The target is a DNA transformation protein from Polymorphobacter, or possibly one domain of it. The site is mostly helical, with strand and loop residues at its edges, and it mixes hydrophobic side chains with charges of both signs.

Target sequence: MTRPAMTDWLEEALAPLGQIKVGAMFGGFGVSLDGLAFGLVADDLLYLKCDDATEARFVAEGLAPFAYEKAGVMVAQNRRGRYRRAPDAAMDDAEVLREWAGLALAAARRVKRPAGPRRGPRSSLSRPW

The binder is an antibody Fv, starting from: VH: EVQLVQSGAEVKKPGESLKISCKGSGYTFTKYYIHWVRQAPGQRLEWMGSIFAGSGKPAYNQKFKDRFVFSLDTSVSTAYLQISSLKAEDTAVYYCARQRLLYLDYWGQGTTVTVSS VL: DIQMTQSPSSVSASVGDRVTITCSASQGIFGFLNWYQQKPGKAPKLLIYHTSSLQSGVPSRFSGSGSGTDFTLTISSLQPEDFATYYCQYVESDTGTFGGGTKLEIK

Predicted complex (target, then binder):
């Protein structure tokens, strides 16, 4: 199975953040850091996880949602959540990649936490598990 | 050239209201978050919350969800902090700051609010 | 919410000394720890972002390091103009808690 061409770049540029894994998944490749899934590679393009707290920043930069066709209808969300394009500059600039990955990791952590009856200071942020 | 300019100092009595402005210039205002930060005399910085200038969606620190309202007027690139039912403990300097992505790169000069009975 | 624990709360040092300030986050923040300097009567100023990146115009005697939850600001040779209070922070869309601050006094 052929890994994405960007795999070496992702592993090198994001190494300061933790252990990066790029693994095959349905329709592409998943990207995780220390077991926390935050990225998706499809058609040689990197997509980063976003949520209600971060998506506005992606939209403001014109970063398109990841979408795939299901039964003749484009679907912009999958079972791992919402994803949007990383900026093109992230493939040439490690600091840009790390900044946007930081937003994705924060979103991934929030989405992974149960939204149940928890309250108090920690309930305002998702905790990835 | 990025600047955040805040409205002038306020002296108020308990029970009154005020509205602090923070005008951004030198950048596309609607692409950034504006954060509000409070500092009582001799005290540490307290994060109050944020508002995305592109949508007007605020997020508040739980401590500040009553009496404190963030708003915007994007036609003049200005964020506002409104404080109602002022108390003596609201005496502080209030700062606005712009969020790049994961840090606050530019700060307003601060607005000193004195609430004296 | 992410809590930031900063120490020491104050330090007195002489010009030329090496000063170290620490900050601990209640959970991992992937190195997105920022440092601000605040002089009396002035707004805070960004010194260091993302653990170790110096903001434009910041003297090279300032440096940052750390990973995971534990971070350090170092001033390699203290100058008279470094008298200030220093704050660490993690910030993004809906959070921005500061550390308690470290007041640096120069003797």
């Amino acid at each position: 199975m052929t890994r994405p061409a960007m795999t070496d770049w992702l592993e090198e540029a994001l190494a300061p953040l933790g252990q990066i894994k790029v693994g095959a998944m349905f329709g592409g490749f998943g990207v995780s850091l220390d077991g926390l899934a935050f990225g998706l590679v499809a058609d040689d393009l990197l997509y980063l996880k976003c949520d209600d707290a971060t998506e506005a920043r992606f939209v403001a930069e014109g970063l398109a949602p990841f979408a795939y066709e299901k039964a003749g209808v484009m679907v912009a969300q999958n079972r791992r959540g919402r994803y949007r394009r990383a900026p093109d500059a992230a493939m040439d600039d490690a600091e840009v990649l790390r900044e946007w990955a930081g937003l994705a990791l924060a979103a991934a952590r929030r989405v992974k936490r149960p939204a149940g009856p928890r309250r108090g200071p920690r309930s305002s942020l998702s905790r990835p598990w | 050239e990025v600047q955040l300019v805040q409205s002038g100092a306020e002296v108020k009595k308990p029970g009154e209201s005020l509205k602090i402005s923070c005008k951004g210039s030198g950048y596309t205002f609607t692409k950034y978050y504006i954060h509000w930060v409070r500092q009582a005399p001799g005290q540490r910085l307290e994060w109050m919350g944020s508002i995305f200038a592109g949508s007007g969606k605020p997020a508040y620190n739980q401590k500040f969800k009553d009496r404190f309202v963030f708003s915007l007027d994007t036609s003049v690139s200005t964020a506002y902090l409104q404080i109602s039912s002022l108390k003596a403990e609201d005496t502080a300097v209030y700062y606005c700051a712009r969020q790049r992505l994961l840090y606050l790169d530019y700060w307003g000069q601060g607005t000193t609010v004195t609430v004296s009975s | 919410d992410i809590q930031m624990t900063q120490s020491p709360s104050s330090v007195s040092a002489s010009v030329g000394d090496r000063v170290t300030i620490t900050c601990s986050a209640s959970q991992g923040i992937f190195g997105f720890l920022n440092w601000y300097q605040q002089k009396p009567g002035k707004a805070p100023k960004l010194l260091i972002y993302h653990t170790s990146s110096l903001q434009s115009g910041v003297p090279s005697r300032f440096s940052g390091s750390g990973s995971g939850t534990d971070f350090t600001l170092t001033i390699s040779s203290l100058q008279p103009e470094d008298f200030a209070t220093y704050y660490c922070q993690y910030v993004e869309s809906d959070t921005g808690t500061f550390g308690g601050g470290t007041k640096l006094e120069i003797k």

Numbering runs sequentially along each chain, not by an antibody convention. All structures here are models, and the effects on binding are computed from them rather than measured. Each candidate edits the working design, the best so far, and is compared with it.

Binding-wise, the light-chain F30→Y + H50→N + S53→N candidate is predicted to be improved, and it becomes the working design. In CDR-L2, H50 only rested against target E99, whereas the amide of N50 donates a hydrogen bond to it. In CDR-L1, Y30 keeps the phenylalanine's contacts with target L33, L105 and R109 but loses L36. N53 has no steady partner in this model. The hydrogen bond is a plausible source of the gain, though the edits are not separated.

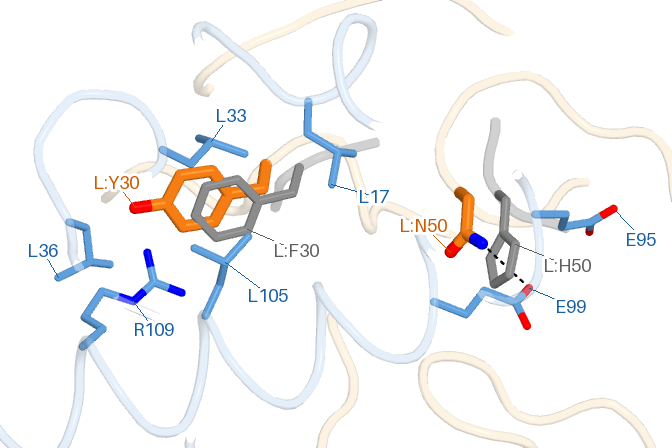
Light-chain F30→Y and H50→N near target L33, E99, L105 and R109, with old side chains gray, new ones orange and target residues blue. The close-ups each come from a single predicted structure, whose polar contacts are dashed; the text counts only contacts that most of the models share.

Carrying light-chain G31→I, the binder is predicted to bind better, and the edit is kept. Glycine had no steady contact here. Isoleucine reaches target P16 and L17, and neighbouring light-chain Y30 now meets L17 too. This edit stands alone, so it earns the credit, probably for covering hydrophobic surface that glycine left open.

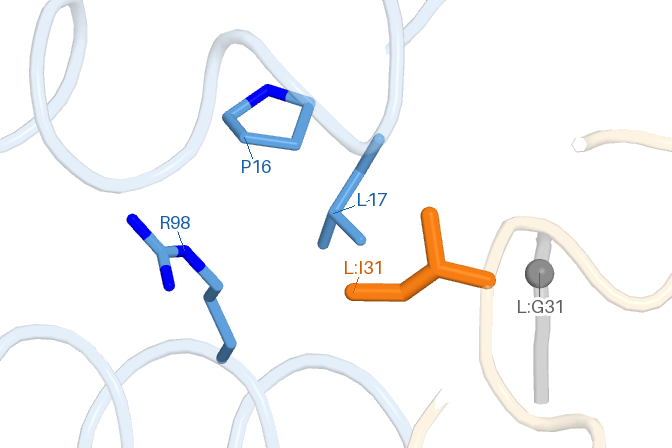
Light-chain G31→I beside target P16, L17 and R98.

With heavy-chain Y33→F + L102→M and light-chain S93→P, predicted affinity increases, and all are carried forward. Heavy-chain F33 and light-chain P93 both give up hydrogen bonds to the backbone of target A53. Instead, F33 lies against target R57, and P93 in CDR-L3 nestles against A53, T54 and L103. Heavy-chain M102 covers target E99, G102 and L103 as leucine did. Light-chain E92 leaves target L103 and gains a salt bridge to R109. Close nonpolar fit seems to repay the lost hydrogen bonds.

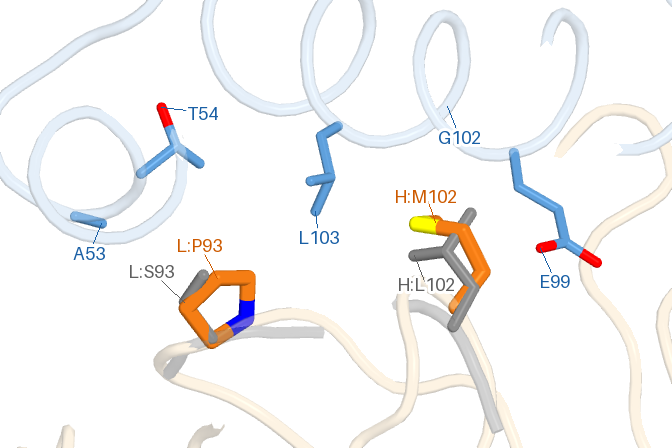
Heavy-chain L102→M and light-chain S93→P with target A53, T54, E99, G102 and L103.

The candidate with heavy-chain F52→Y + M102→L and light-chain P93→D is greatly impaired in predicted binding. In CDR-H2, F52 spanned target A56, R57 and A60, but tyrosine keeps only A56. Heavy-chain L102 lets go of target E99. Light-chain D93 forms a salt bridge with target R57 while abandoning T54 and L103, and heavy-chain K31 and K57 lose their contacts. The new charge pair apparently cannot make up for so much lost fit.

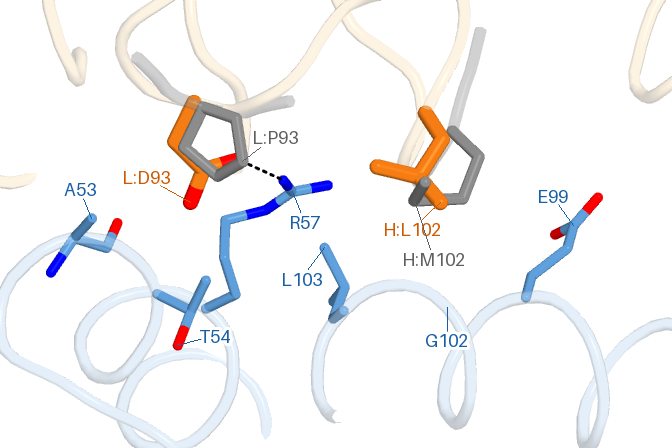
Light-chain P93→D and heavy-chain M102→L with target A53, T54, R57, E99 and L103.

Carrying heavy-chain F52→I + K57→L and light-chain Y30→V, the binder is expected to bind worse. Heavy-chain I52 reaches only target A56, and L57 cannot replace the lysine's hydrogen bond to the backbone of target D52. Light-chain V30 falls short of target L105, while I31 slips off P16. The branched side chains are still hydrophobic, but they cover less than the rings did.

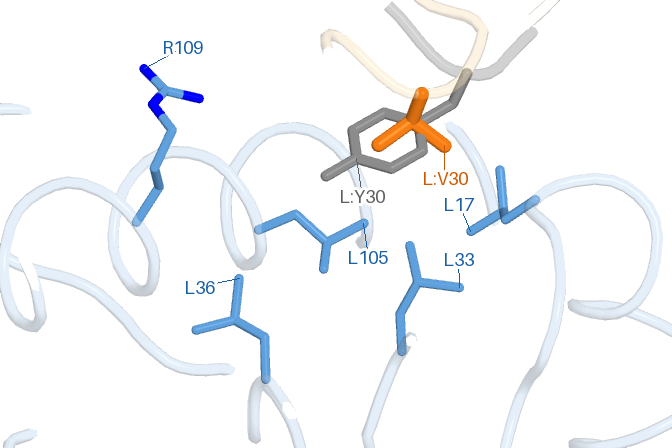
Light-chain Y30→V among target L17, L33, L105 and R109.

For heavy-chain R100→I and light-chain F32→M + Y90→F, predicted affinity drops sharply. The model cannot place this binder reliably, so only the old contacts offer clues. Heavy-chain R100 sat near the like charge of target R57, and light-chain Y90 merely grazed target A106 and R109. Light-chain F32 lay against target L17, R98 and G102. A glycine in a helix leaves room for a flat ring, so losing that ring is a reasonable suspect.

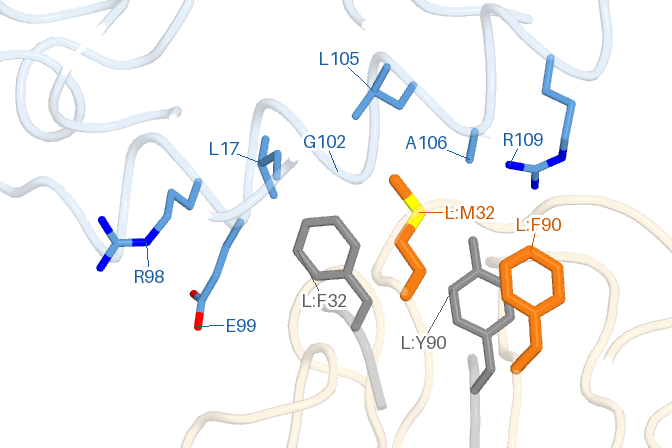
Light-chain F32→M and Y90→F with target L17, R98, G102, A106 and R109.

In predicted binding, the heavy-chain F52→I + K57→H + L101→Y candidate is severely impaired. I52 hardly reaches the target, and H57 loses the bond to target D52. In CDR-H3, Y101 keeps target E99 and W100 but misses L103, which leucine also covered. Light-chain N50 loses its hydrogen bond to target E99, and light-chain F32 leaves R98. The bulkier ring at heavy-chain 101 may be disturbing the fit of nearby loops.

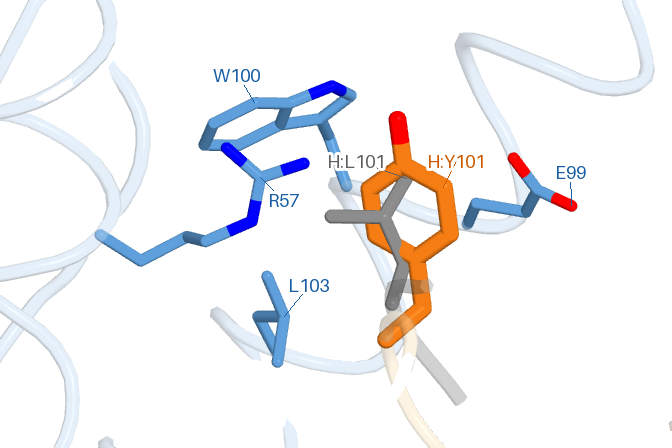
Heavy-chain L101→Y beside target R57, E99, W100 and L103.

Carrying heavy-chain Q99→V + L101→K and light-chain E92→D, the binder is predicted to bind far worse. Heavy-chain V99 loses the glutamine's faint touch on target L103. Heavy-chain K101 keeps the leucine's contacts and pairs with target E99, but it puts positive charge beside R57, and light-chain N50 again loses E99. The shorter light-chain D92 holds target R110 but not R109. Repulsion and the cost of burying a charge may outweigh the new salt bridge.

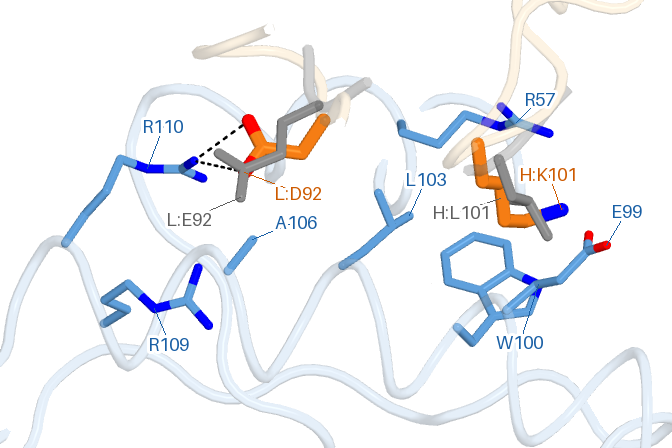
Heavy-chain L101→K and light-chain E92→D with target R57, E99, W100, R109 and R110.

With heavy-chain F52→Y and light-chain I31→V + D94→P, computed affinity falls steeply. Heavy-chain Y52 hydrogen-bonds to the backbone of target A56 but again loses R57 and A60, and heavy-chain K31 and F33 also come away from R57. Light-chain V31 retains target P16 and L17. Light-chain P94 trades a salt bridge with target R110 for contact with A53. The likelier costs lie at heavy-chain 52 and light-chain 94.

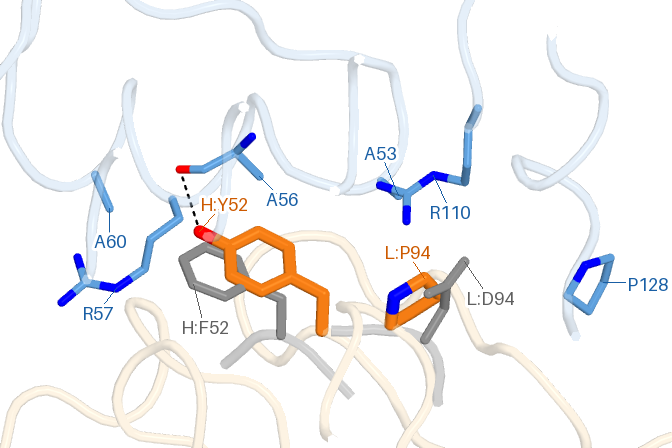
Heavy-chain F52→Y and light-chain D94→P with target A53, A56, R57, A60 and R110.

The heavy-chain Y32→D + F33→M and light-chain Y90→L candidate shows impaired binding in the prediction. In CDR-H1, D32 turns a marginal contact with target R57 into a salt bridge, but M33 loses the ring's contact with that same arginine. Light-chain L90 no longer grazes the target. Once more, offering target R57 an acid does not compensate for the accompanying changes.

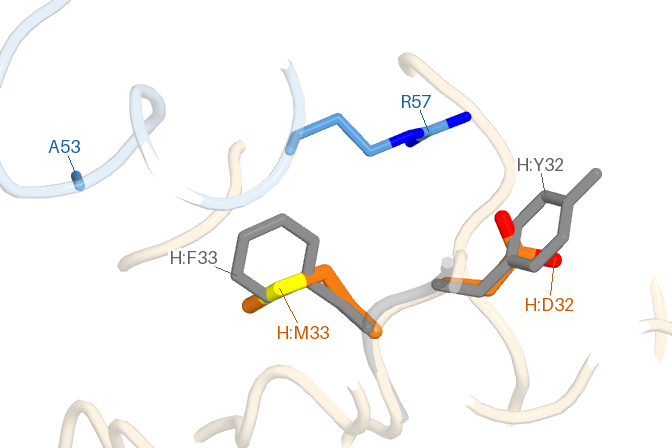
Heavy-chain F33→M and Y32→D near target A53 and R57.

Carrying light-chain Y30→F + Y90→F + E92→L, the binder is predicted to bind about as well as the working design, which stays in place. L92 gives up the salt bridges to target R109 and R110, and the heavy chain loses some contact with target R57 and E61. However, all the new side chains meet W129, the target's terminal residue, and F30 adds target R109. Gains and losses may cancel. Y90→F is tolerated here, which makes it a weaker suspect for the earlier collapse.

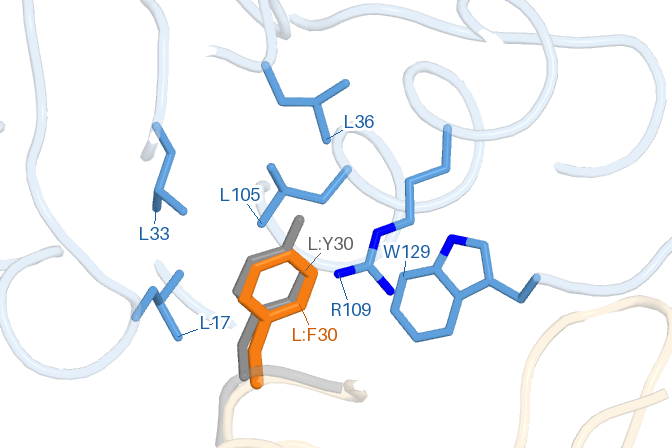
Light-chain Y30→F with target L17, L33, L105, R109 and W129.

For heavy-chain Y103→H and light-chain N53→R + P93→F, expected affinity decreases. Heavy-chain H103 only brushes target E99, where tyrosine lay against it. In the working design light-chain N53 hydrogen-bonds to target E95, and arginine makes this a salt bridge. Light-chain F93, though larger than proline, loses target T54 and L103, and neighbouring D94 switches from target R110 to R113. Shape seems to matter more than bulk at light-chain 93.

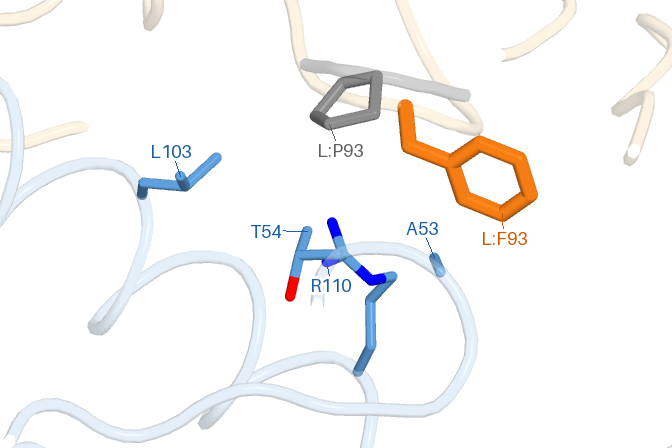
Light-chain P93→F beside target A53, T54, L103 and R110.

Binding-wise, the light-chain F32→G + N50→S + Y90→F candidate is predicted to be badly impaired, with no dependable bound arrangement. Glycine removes the ring from target L17, R98 and G102. Serine may be too short to match N50, which in the working design bonds to both target E95 and E99. The F32 ring is again a suspect, though never edited alone.

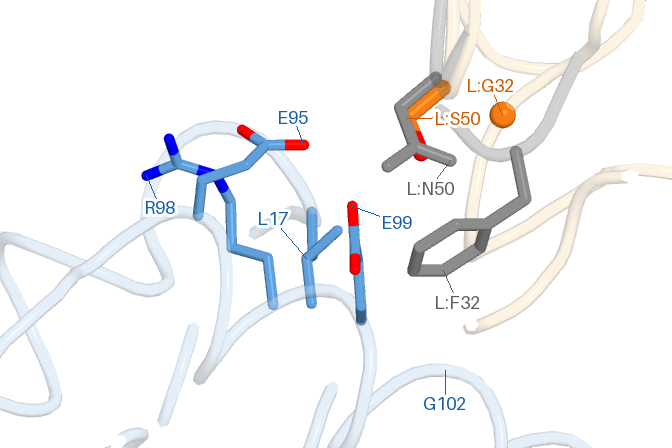
Light-chain F32→G and N50→S, laid onto the working design's pose, with target L17, E95, R98, E99 and G102.

Carrying heavy-chain F52→E and light-chain I31→W + N50→K, the binder is expected to bind much worse, and its position on the target is again uncertain. Glutamate brings charge to a ring's place on target A56 and A60. Tryptophan may crowd target P16 and L17. Lysine could in principle suit target E95 and E99, but R98 is close. Without new contacts to inspect, the cause remains open.

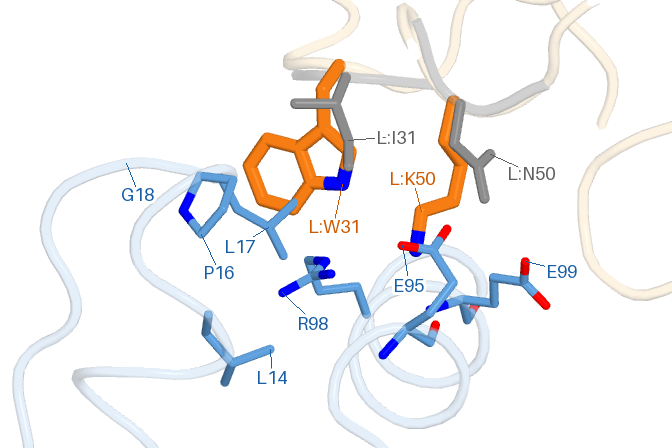
Light-chain I31→W and N50→K, laid onto the working design's pose, with target P16, L17, E95, R98 and E99.

With light-chain F32→L + E92→D + P93→V, predicted affinity decreases greatly, and the binder shifts on the target. L32 keeps target G102 and gains A106 but loses L17 and R98. D92 again holds R110 without R109, and V93 touches only target A53. Heavy-chain F52 also slides off target R57 and A60. These shorter or differently shaped side chains appear unable to maintain the original seating.

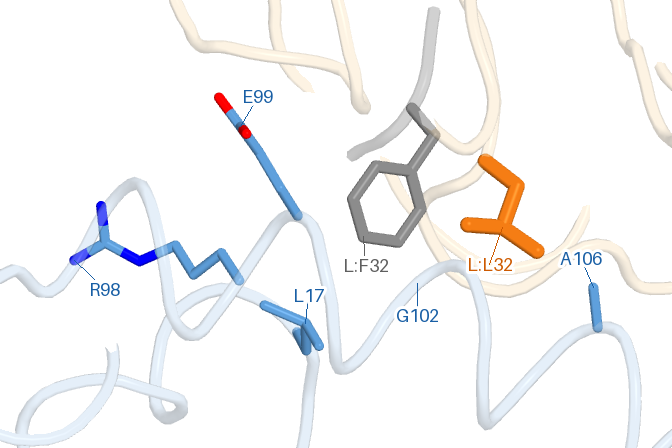
Light-chain F32→L with target L17, R98, G102 and A106.

The best design overall combines light-chain F30→Y + G31→I + H50→N + S53→N + S93→P with heavy-chain Y33→F + L102→M. It is predicted to bind far better than the start, with a confidently modelled interface.

Final sequence: VH: EVQLVQSGAEVKKPGESLKISCKGSGYTFTKYFIHWVRQAPGQRLEWMGSIFAGSGKPAYNQKFKDRFVFSLDTSVSTAYLQISSLKAEDTAVYYCARQRLMYLDYWGQGTTVTVSS VL: DIQMTQSPSSVSASVGDRVTITCSASQGIYIFLNWYQQKPGKAPKLLIYNTSNLQSGVPSRFSGSGSGTDFTLTISSLQPEDFATYYCQYVEPDTGTFGGGTKLEIK

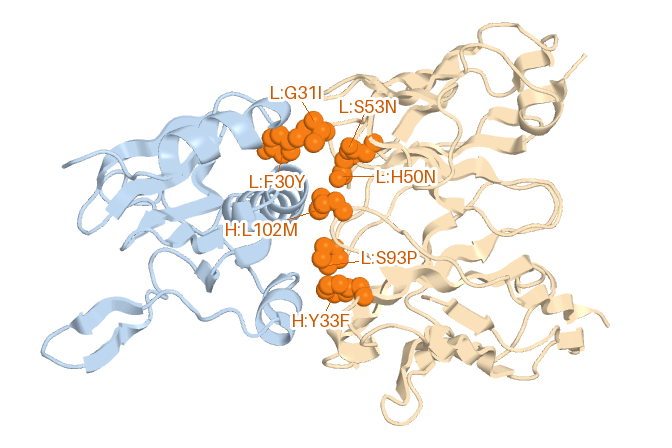
The whole final complex, with the target pale blue, the binder pale orange and side chains that differ from the start as orange spheres.

The predictions favor well-fitted hydrophobic coverage of this target, with polar partners around it. On the light chain, that means an aromatic ring at 30, phenylalanine at 32 over target G102, and proline at 93 against target A53, T54 and L103. A branched hydrophobic residue at 31, covering target P16 and L17, is the only preference established by a lone edit. On the heavy chain, they favor phenylalanines at 33 and 52 around target R57, with leucine at 101 and methionine at 102 against target L103.

The favored polar partners are light-chain asparagines at 50 and 53 for target E95 and E99, and heavy-chain lysines at 31 and 57 for target E61 and the D52 backbone. Light-chain E92 and D94 answer target R109 and R110, although the acid at 92 can be replaced when other contacts compensate. The predictions argue against replacing light-chain F32 or P93 or heavy-chain F52, against a ring or a charge at heavy-chain 101, and against giving up close packing to gain a salt bridge.